The target is a TIGR02391 family protein from Streptomyces.

Target sequence: MAAARTVNRRLQQKLGRHDIGETDLCMQAFDMKDPAAGKPRLRFDGDRNTPTWRARQEGAKYLAAGAFLALRNVAAHEDEVTWTEQEALEHLATLSVLARRIEQCAVERAT

Starting minibinder sequence: MKISKKKLKEQLKRLLALNEAEGEGPSDYKIFVEDYKESAEDMGIEFESDSDEEENIVDEVLRVFEDNADESDEAKIAALEELLNQ

Predicted structure:
């Protein structure tokens, strides 16, 4: 998990969820369903009945899941990382954009 | 793995322009750069500098915010652009 540790930590801390993380947590966090007990949600600001808002929510969900899946193995192969310089730059931008998306969301909890 | 100063500057410039296009201010860009640095540490990526005695460009960007803490957003952006366009 080292490659995506910072992003996962931010996700877990923001939601108060330490029982799961990474792909599993982001799929629950960005899910369109209303929050339930123990299942808080991340929500972007804006009108939730618009296609733009829905695309932003769904886009962030799949961006997060894809990033965690794609980068999970970096720590297991850290000595043999064969990324080109350009690939390393792309991975960094992806993680940083994801962290920023998580920061932009409000947490919605069941009442 | 090391990323060259030239490539870092190019990416940081593009991300600054994107940040401005989204209508976000320089403090949001600062947070992005902080996360960028932490993610590089997570991935074992190093940032090349011109010499062992010089800071890498990512740390130089963060120093712009320290050096210009009392300046307007416009002045902060100008300082960032000056640094990144060298």
């Amino acid at each position: 998990m080292a490659a995506a540790r910072t992003v996962n930590r931010r996700l877990q801390q923001k939601l108060g969820r330490h029982d799961i993380g990474e792909t599993d947590l982001c799929m629950q966090a960005f899910d369109m369903k209303d929050p339930a007990a123990g299942k808080p949600r991340l929500r972007f600001d804006g009108d939730r009945n618009t296609p733009t808002w829905r695309a932003r929510q769904e886009g962030a969900k799949y961006l997060a899941a894809g990033a965690f899946l794609a980068l999970r193995n970096v720590a297991a192969h850290e000595d043999e990382v064969t990324w080109t310089e350009q690939e390393a730059l792309e991975h960094l931008a992806t993680l940083s954009v994801l962290a920023r998306r998580i920061e932009q969301c409000a947490v919605e909890r069941a009442t | 793995m090391k990323i060259s100063k030239k490539k870092l500057k190019e990416q940081l410039k593009r991300l600054l322009a994107l940040n401005e296009a989204e209508g976000e201010g320089p403090s949001d860009y600062k947070i992005f750069v902080e996360d960028y640095k932490e993610s590089a540490e997570d991935m074992g990526i190093e940032f090349e500098s011109d010499s062992d005695e010089e800071e890498n460009i990512v740390d130089e960007v963060l120093r712009v915010f320290e050096d210009n803490a009392d300046e307007s957003d416009e002045a902060k952006i100008a300082a960032l652009e000056e640094l990144l366009n060298q």

All structures and binding outcomes here come from computation rather than measurement.

## Mutant 1

Tyr36→Val + Phe47→Arg is predicted to make the binder bind far worse than the starting design, which remains the template. Originally, Tyr36 packs against target Leu92 and hydrogen-bonds through its backbone to target Ser96, while Phe47 grazes that same leucine. The mutant cannot be placed reliably, possibly because it loses nonpolar cover there.

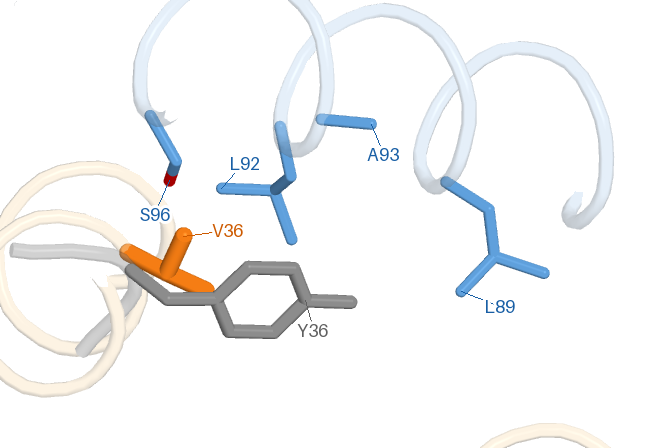
Tyr36→Val overlaid on the template's pose, with the old side chain gray, the new one orange, and target Leu89, Leu92, Ala93 and Ser96 blue. The close-ups each come from a single predicted structure, whose polar contacts are dashed; the discussion ignores those that don't recur across predictions.

## Mutant 2

For Tyr36→Phe + Asp42→Ser, the predicted effect on binding is strongly unfavorable. Template Asp42 forms a salt bridge with target Arg5 and hydrogen bonds with target Thr6. The mutant lacks both that charge and the Tyr36 hydroxyl, and either loss could explain why no dependable complex emerges.

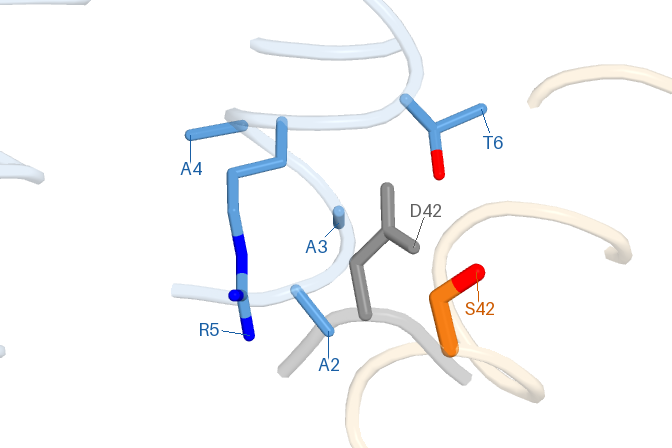
Asp42→Ser near target Ala3, Arg5 and Thr6.

## Mutant 3

Given Ser4→Ala + Lys7→Tyr, the mutant is expected to fall far short of the template. Ser4 hydrogen-bonds to target Glu85, and Lys7 lies against target Glu85 and Leu89. Removing a hydroxyl and a positive charge beside a carboxylate may be costly, but the mutant's placement is uncertain.

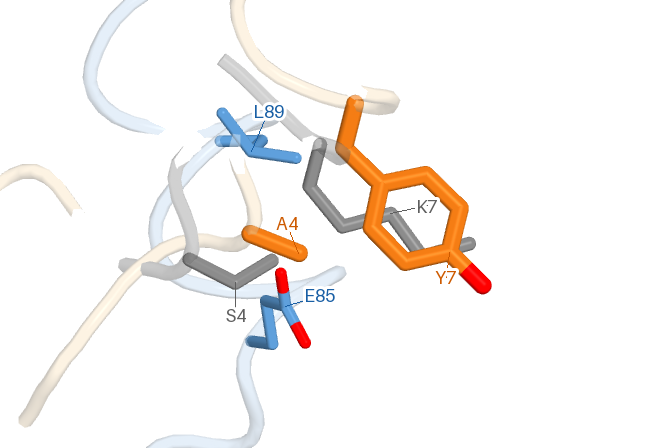
Ser4→Ala + Lys7→Tyr beside target Glu85 and Leu89.

## Mutant 4

Leu15→Asn + Asp28→Gly + Asp35→Thr outperforms the template in the predictions and replaces it. Position 35 gives up a salt bridge to target Arg10 and now rests against target Ser96 as well as Ala99. Binder Glu34 takes over the bridge, and binder Ile31 reaches target Glu103. Asn15 makes no stable contact and Gly28 only brushes target Arg100. The second helix may sit better, although no single mutation can be credited.

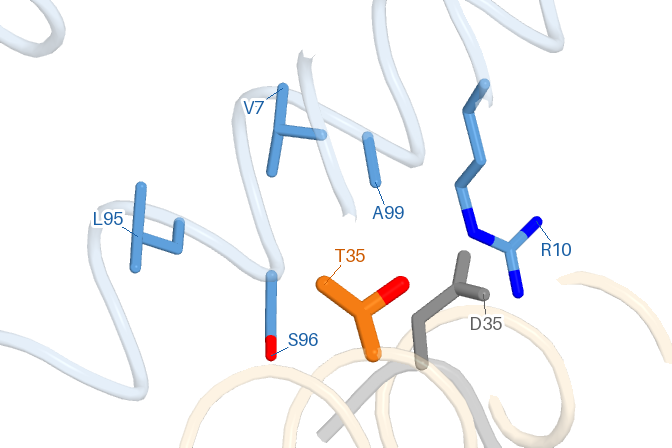
Asp35→Thr with target Arg10, Ser96 and Ala99.

## Mutant 5

Leu8→Trp is predicted to weaken binding. Leu8 scarcely reaches target Leu89, whereas tryptophan packs against target Leu89 and Leu92. However, binder Ser4 loses both hydrogen bonds to target Glu85, suggesting that the bulky ring displaces the binder's N-terminus. The template is retained.

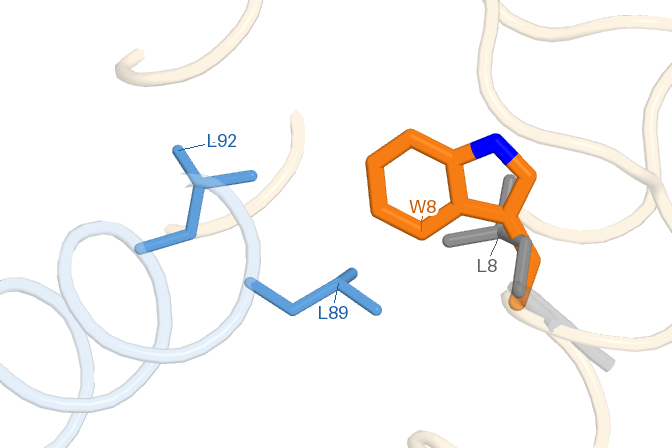
Leu8→Trp with target Leu89 and Leu92.

## Mutant 6

All told, the Leu8→Val + Glu24→Ile mutant is modelled to bind much like the template and is not kept. Valine gives up a marginal contact with target Leu89. Position 24 exchanges a hydrogen bond to target Gln104 for packing against target Arg100, plausibly an even trade.

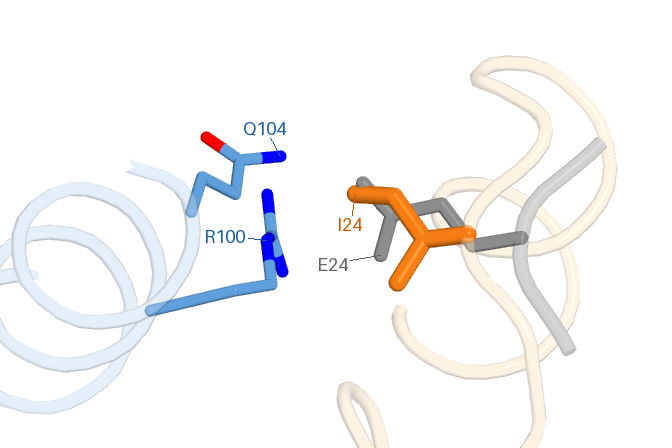
Glu24→Ile near target Arg100 and Gln104.

## Mutant 7

Lys7→Asp + Gln11→Tyr + Glu38→Ile makes predicted binding far worse, so the template stands. Ile38 cannot keep the glutamate's salt bridges to target Arg9 and Arg10, Asp7 may repel target Glu85, and Tyr11 adds bulk where glutamine meets target Leu89. Without a reliable complex, these explanations remain tentative.

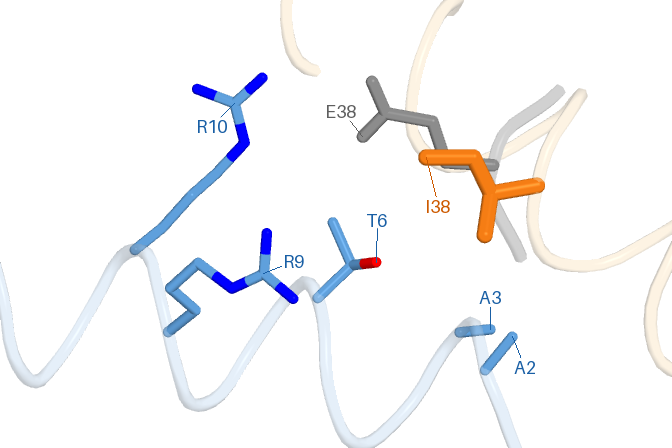
Glu38→Ile near target Thr6, Arg9 and Arg10.

## Mutant 8

The computed verdict on Thr35→Ser + Glu38→Tyr + Phe47→Ala is strongly unfavorable, and the set is dropped. It removes a methyl group beside target Ser96 and Ala99, the charge facing target Arg9 and Arg10, and a ring resting on target Leu92. Any of these may matter, and no convincing binding mode is found.

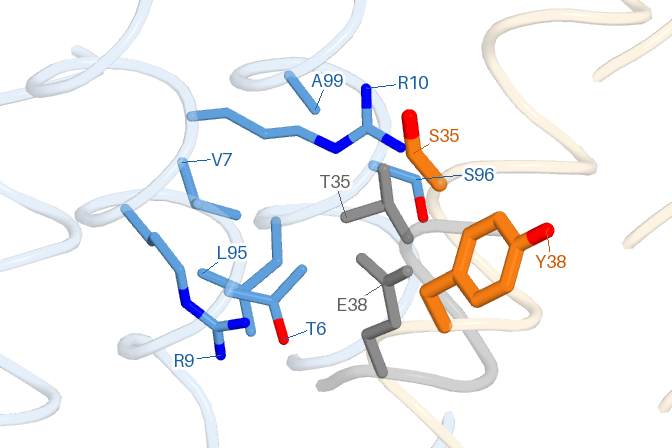
Thr35→Ser + Glu38→Tyr with target Arg9, Arg10, Ser96 and Ala99.

## Mutant 9

With Thr35→Met + Asp42→Glu + Ile45→Leu, binding is expected to fall well below that of the template, which stays. The longer Met35 and Glu42 may fit poorly near target Ser96 and Thr6, respectively, and Leu45 alters the branching against target Trp83, Ala88 and Leu92. Shape may therefore matter, though the mutant's position is unresolved.

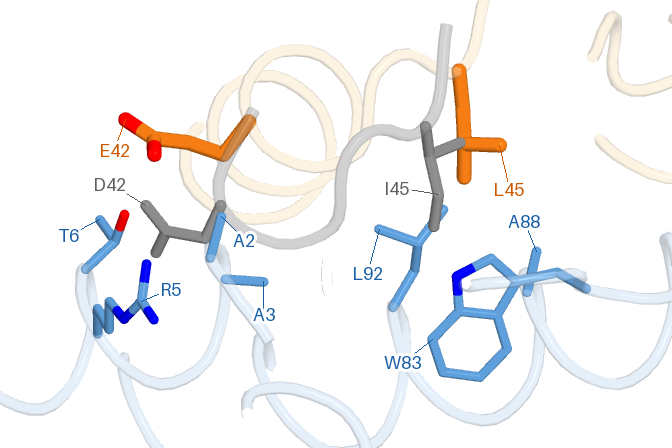
Asp42→Glu + Ile45→Leu with target Arg5, Thr6, Trp83, Ala88 and Leu92.

## Mutant 10

Lys7→Ile + Glu34→Phe roughly matches the template in predicted binding and is not adopted. Ile7 still touches target Glu85, while Phe34 only skims target Arg10, the glutamate's former salt-bridge partner. That bridge appears dispensable, at least in this combination.

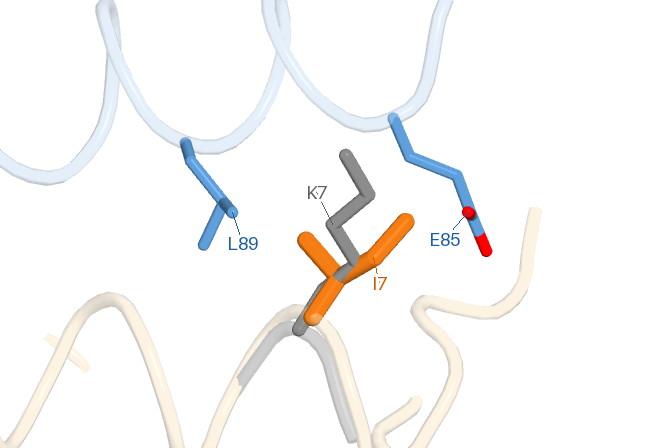
Lys7→Ile beside target Glu85 and Leu89.

## Mutant 11

For Met43→Gln, the prediction is essentially no change, and methionine stays. Glutamine keeps the contacts with target Ala3 and Trp83, loses those with target Leu71 and Leu95, and hydrogen-bonds to target His91. The polar gain may offset the lost packing.

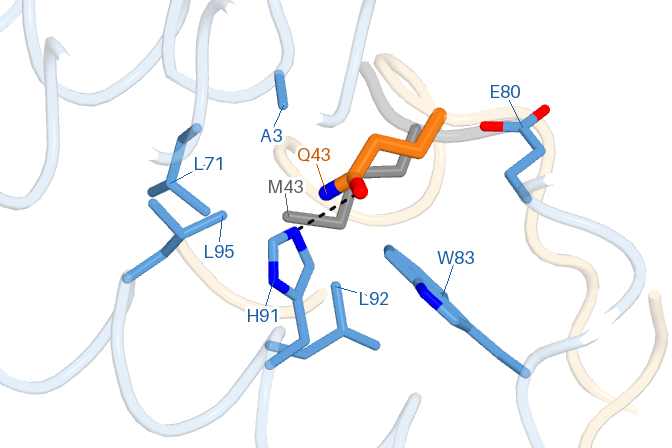
Met43→Gln among target Ala3, Leu71, Trp83, His91 and Leu95.

## Mutant 12

Overall, the Ser39→Val + Glu54→Asp mutant is computed to bind more weakly and is set aside. Val39 adds contact with target Leu92, while position 54 has no stable partner in either form. Binder Phe32 loses its hydrogen bond to target Ser96, and binder Glu34 its bridge to target Arg10, perhaps because the branched valine shifts the helix.

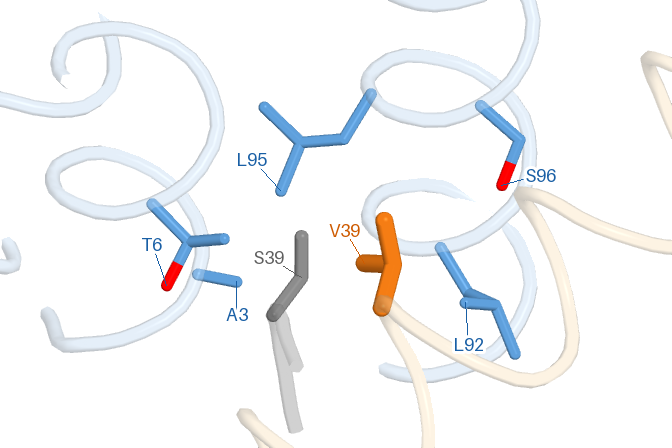
Ser39→Val near target Leu92, Leu95 and Ser96.

## Mutant 13

Glu24→Asp leaves predicted binding about the same and is not carried forward. Aspartate keeps the hydrogen bond to target Gln104 and adds a salt bridge to target Arg100. Together with the isoleucine result, this suggests a tolerant loop position.

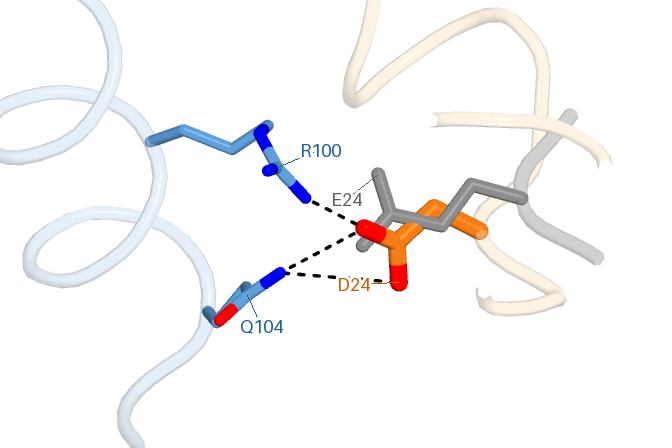
Glu24→Asp with target Arg100 and Gln104.

## Mutant 14

The predicted effect of Gln11→Leu + Val58→Ile is favorable, and both enter the template. Gln11 lies against target Leu89, and its replacement lightly touches target Ala93. Position 58 has no stable target contact before or after. Binder Glu22 gains a salt bridge to target Arg101, binder Phe32 reaches target Val97, and binder Tyr36 hydrogen-bonds to the backbone of target Leu89. Leucine may better suit this nonpolar patch, but the two mutations are not tested separately.

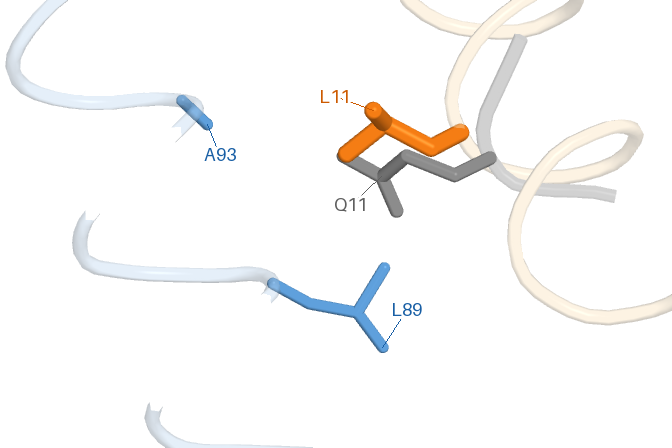
Gln11→Leu near target Leu89 and Ala93.

## Mutant 15

Given Met43→Val, the mutant is expected to surpass the template, and it becomes the new one. Valine keeps contact with target Ala3 and exchanges target Trp83 for Val81, while binder Asp42 gains packing against target Arg5. A compact nonpolar side chain may let this end of the helix settle more snugly.

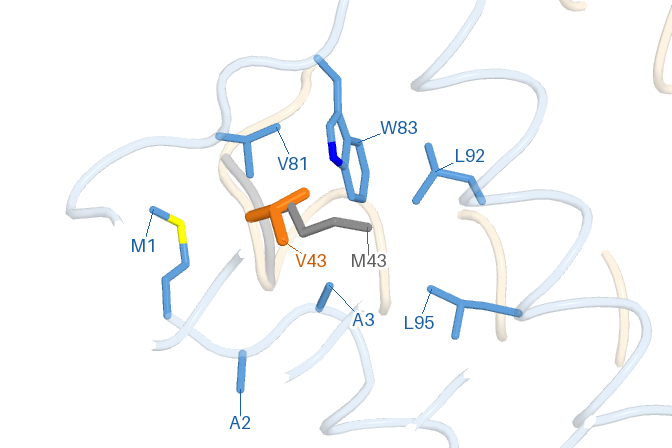
Met43→Val among target Ala3, Val81 and Trp83.

## Mutant 16

Gly28→Asp + Glu38→Asp + Val43→Met underperforms the template by a wide predicted margin and is discarded. Asp28 lies against target Arg100, and the shorter Asp38 bridges to target Arg9 but no longer Arg10. Met43 returns to target Trp83 and leaves Val81. Undoing the valine probably contributes, as may the lost bridge.

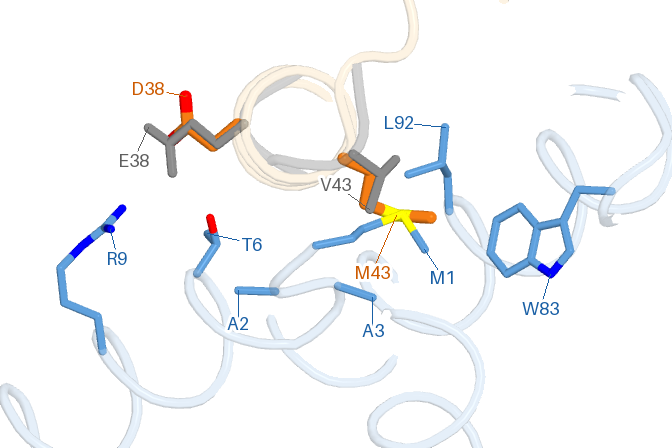
Glu38→Asp + Val43→Met with target Ala3, Thr6, Arg9 and Trp83.

## Mutant 17

For Glu34→Asp + Val43→Glu, much worse binding is predicted, and the template holds. Asp34 loses the salt bridge to target Arg10. Glu43 hydrogen-bonds to the backbone of target Ala4 but puts a charge against target Ala3 and Trp83. Since mutant 10 tolerates losing the same bridge, this charge is the likelier cause.

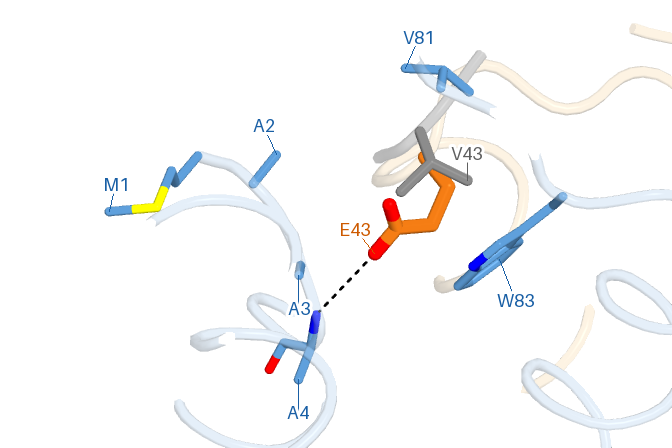
Val43→Glu near target Ala3, Ala4, Val81 and Trp83.

## Mutant 18

All told, the Phe32→Tyr + Glu38→Gln + Asp42→Arg mutant is predicted to bind more weakly and is not kept. Tyr32 preserves the phenylalanine's contacts. Gln38 replaces the salt bridges to target Arg9 and Arg10 with a hydrogen bond to the latter, and Arg42 brings a like charge close to target Arg5. Poorer charge matching plausibly explains the decline.

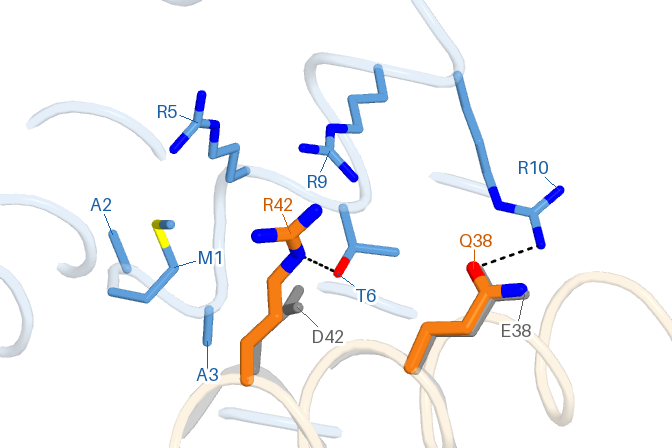
Glu38→Gln + Asp42→Arg with target Arg5, Thr6, Arg9 and Arg10.

## What the predictions favor

The best design is mutant 15, predicted to bind far better than the start, with a confidently modelled interface. It carries Gln11→Leu + Leu15→Asn + Asp28→Gly + Asp35→Thr + Met43→Val + Val58→Ile.

Final sequence: MKISKKKLKELLKRNLALNEAEGEGPSGYKIFVETYKESAEDVGIEFESDSDEEENIIDEVLRVFEDNADESDEAKIAALEELLNQ

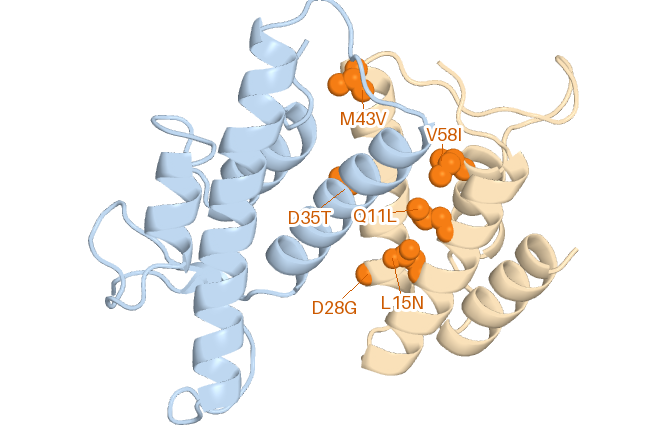
The final complex, with the target pale blue, the binder pale orange and side chains that differ from the start as orange spheres.

The predictions favor a nonpolar center flanked by acids that meet the target's arginines. Binder Phe32, Tyr36 and Ile45 cover target Trp83, Leu92, Ala93 and Val97, supported by leucine at 11, threonine at 35 and compact valine at 43. Binder Glu38 pairs with target Arg9 and Arg10, and binder Asp42 with target Arg5 and Thr6. Binder Ser4 and Lys7 hold target Glu85.

Every mutant altering binder position 36, 38, 42 or 47 fares worse, though always alongside other mutations, so these residues are best preserved. Positions 24 and 34 appear more tolerant. The predictions also argue against a bulky ring at 8 and, less directly, against branching at 39 or a negative charge at 43. An added contact is no assurance of better predicted binding, particularly when existing hydrogen bonds or salt bridges are lost.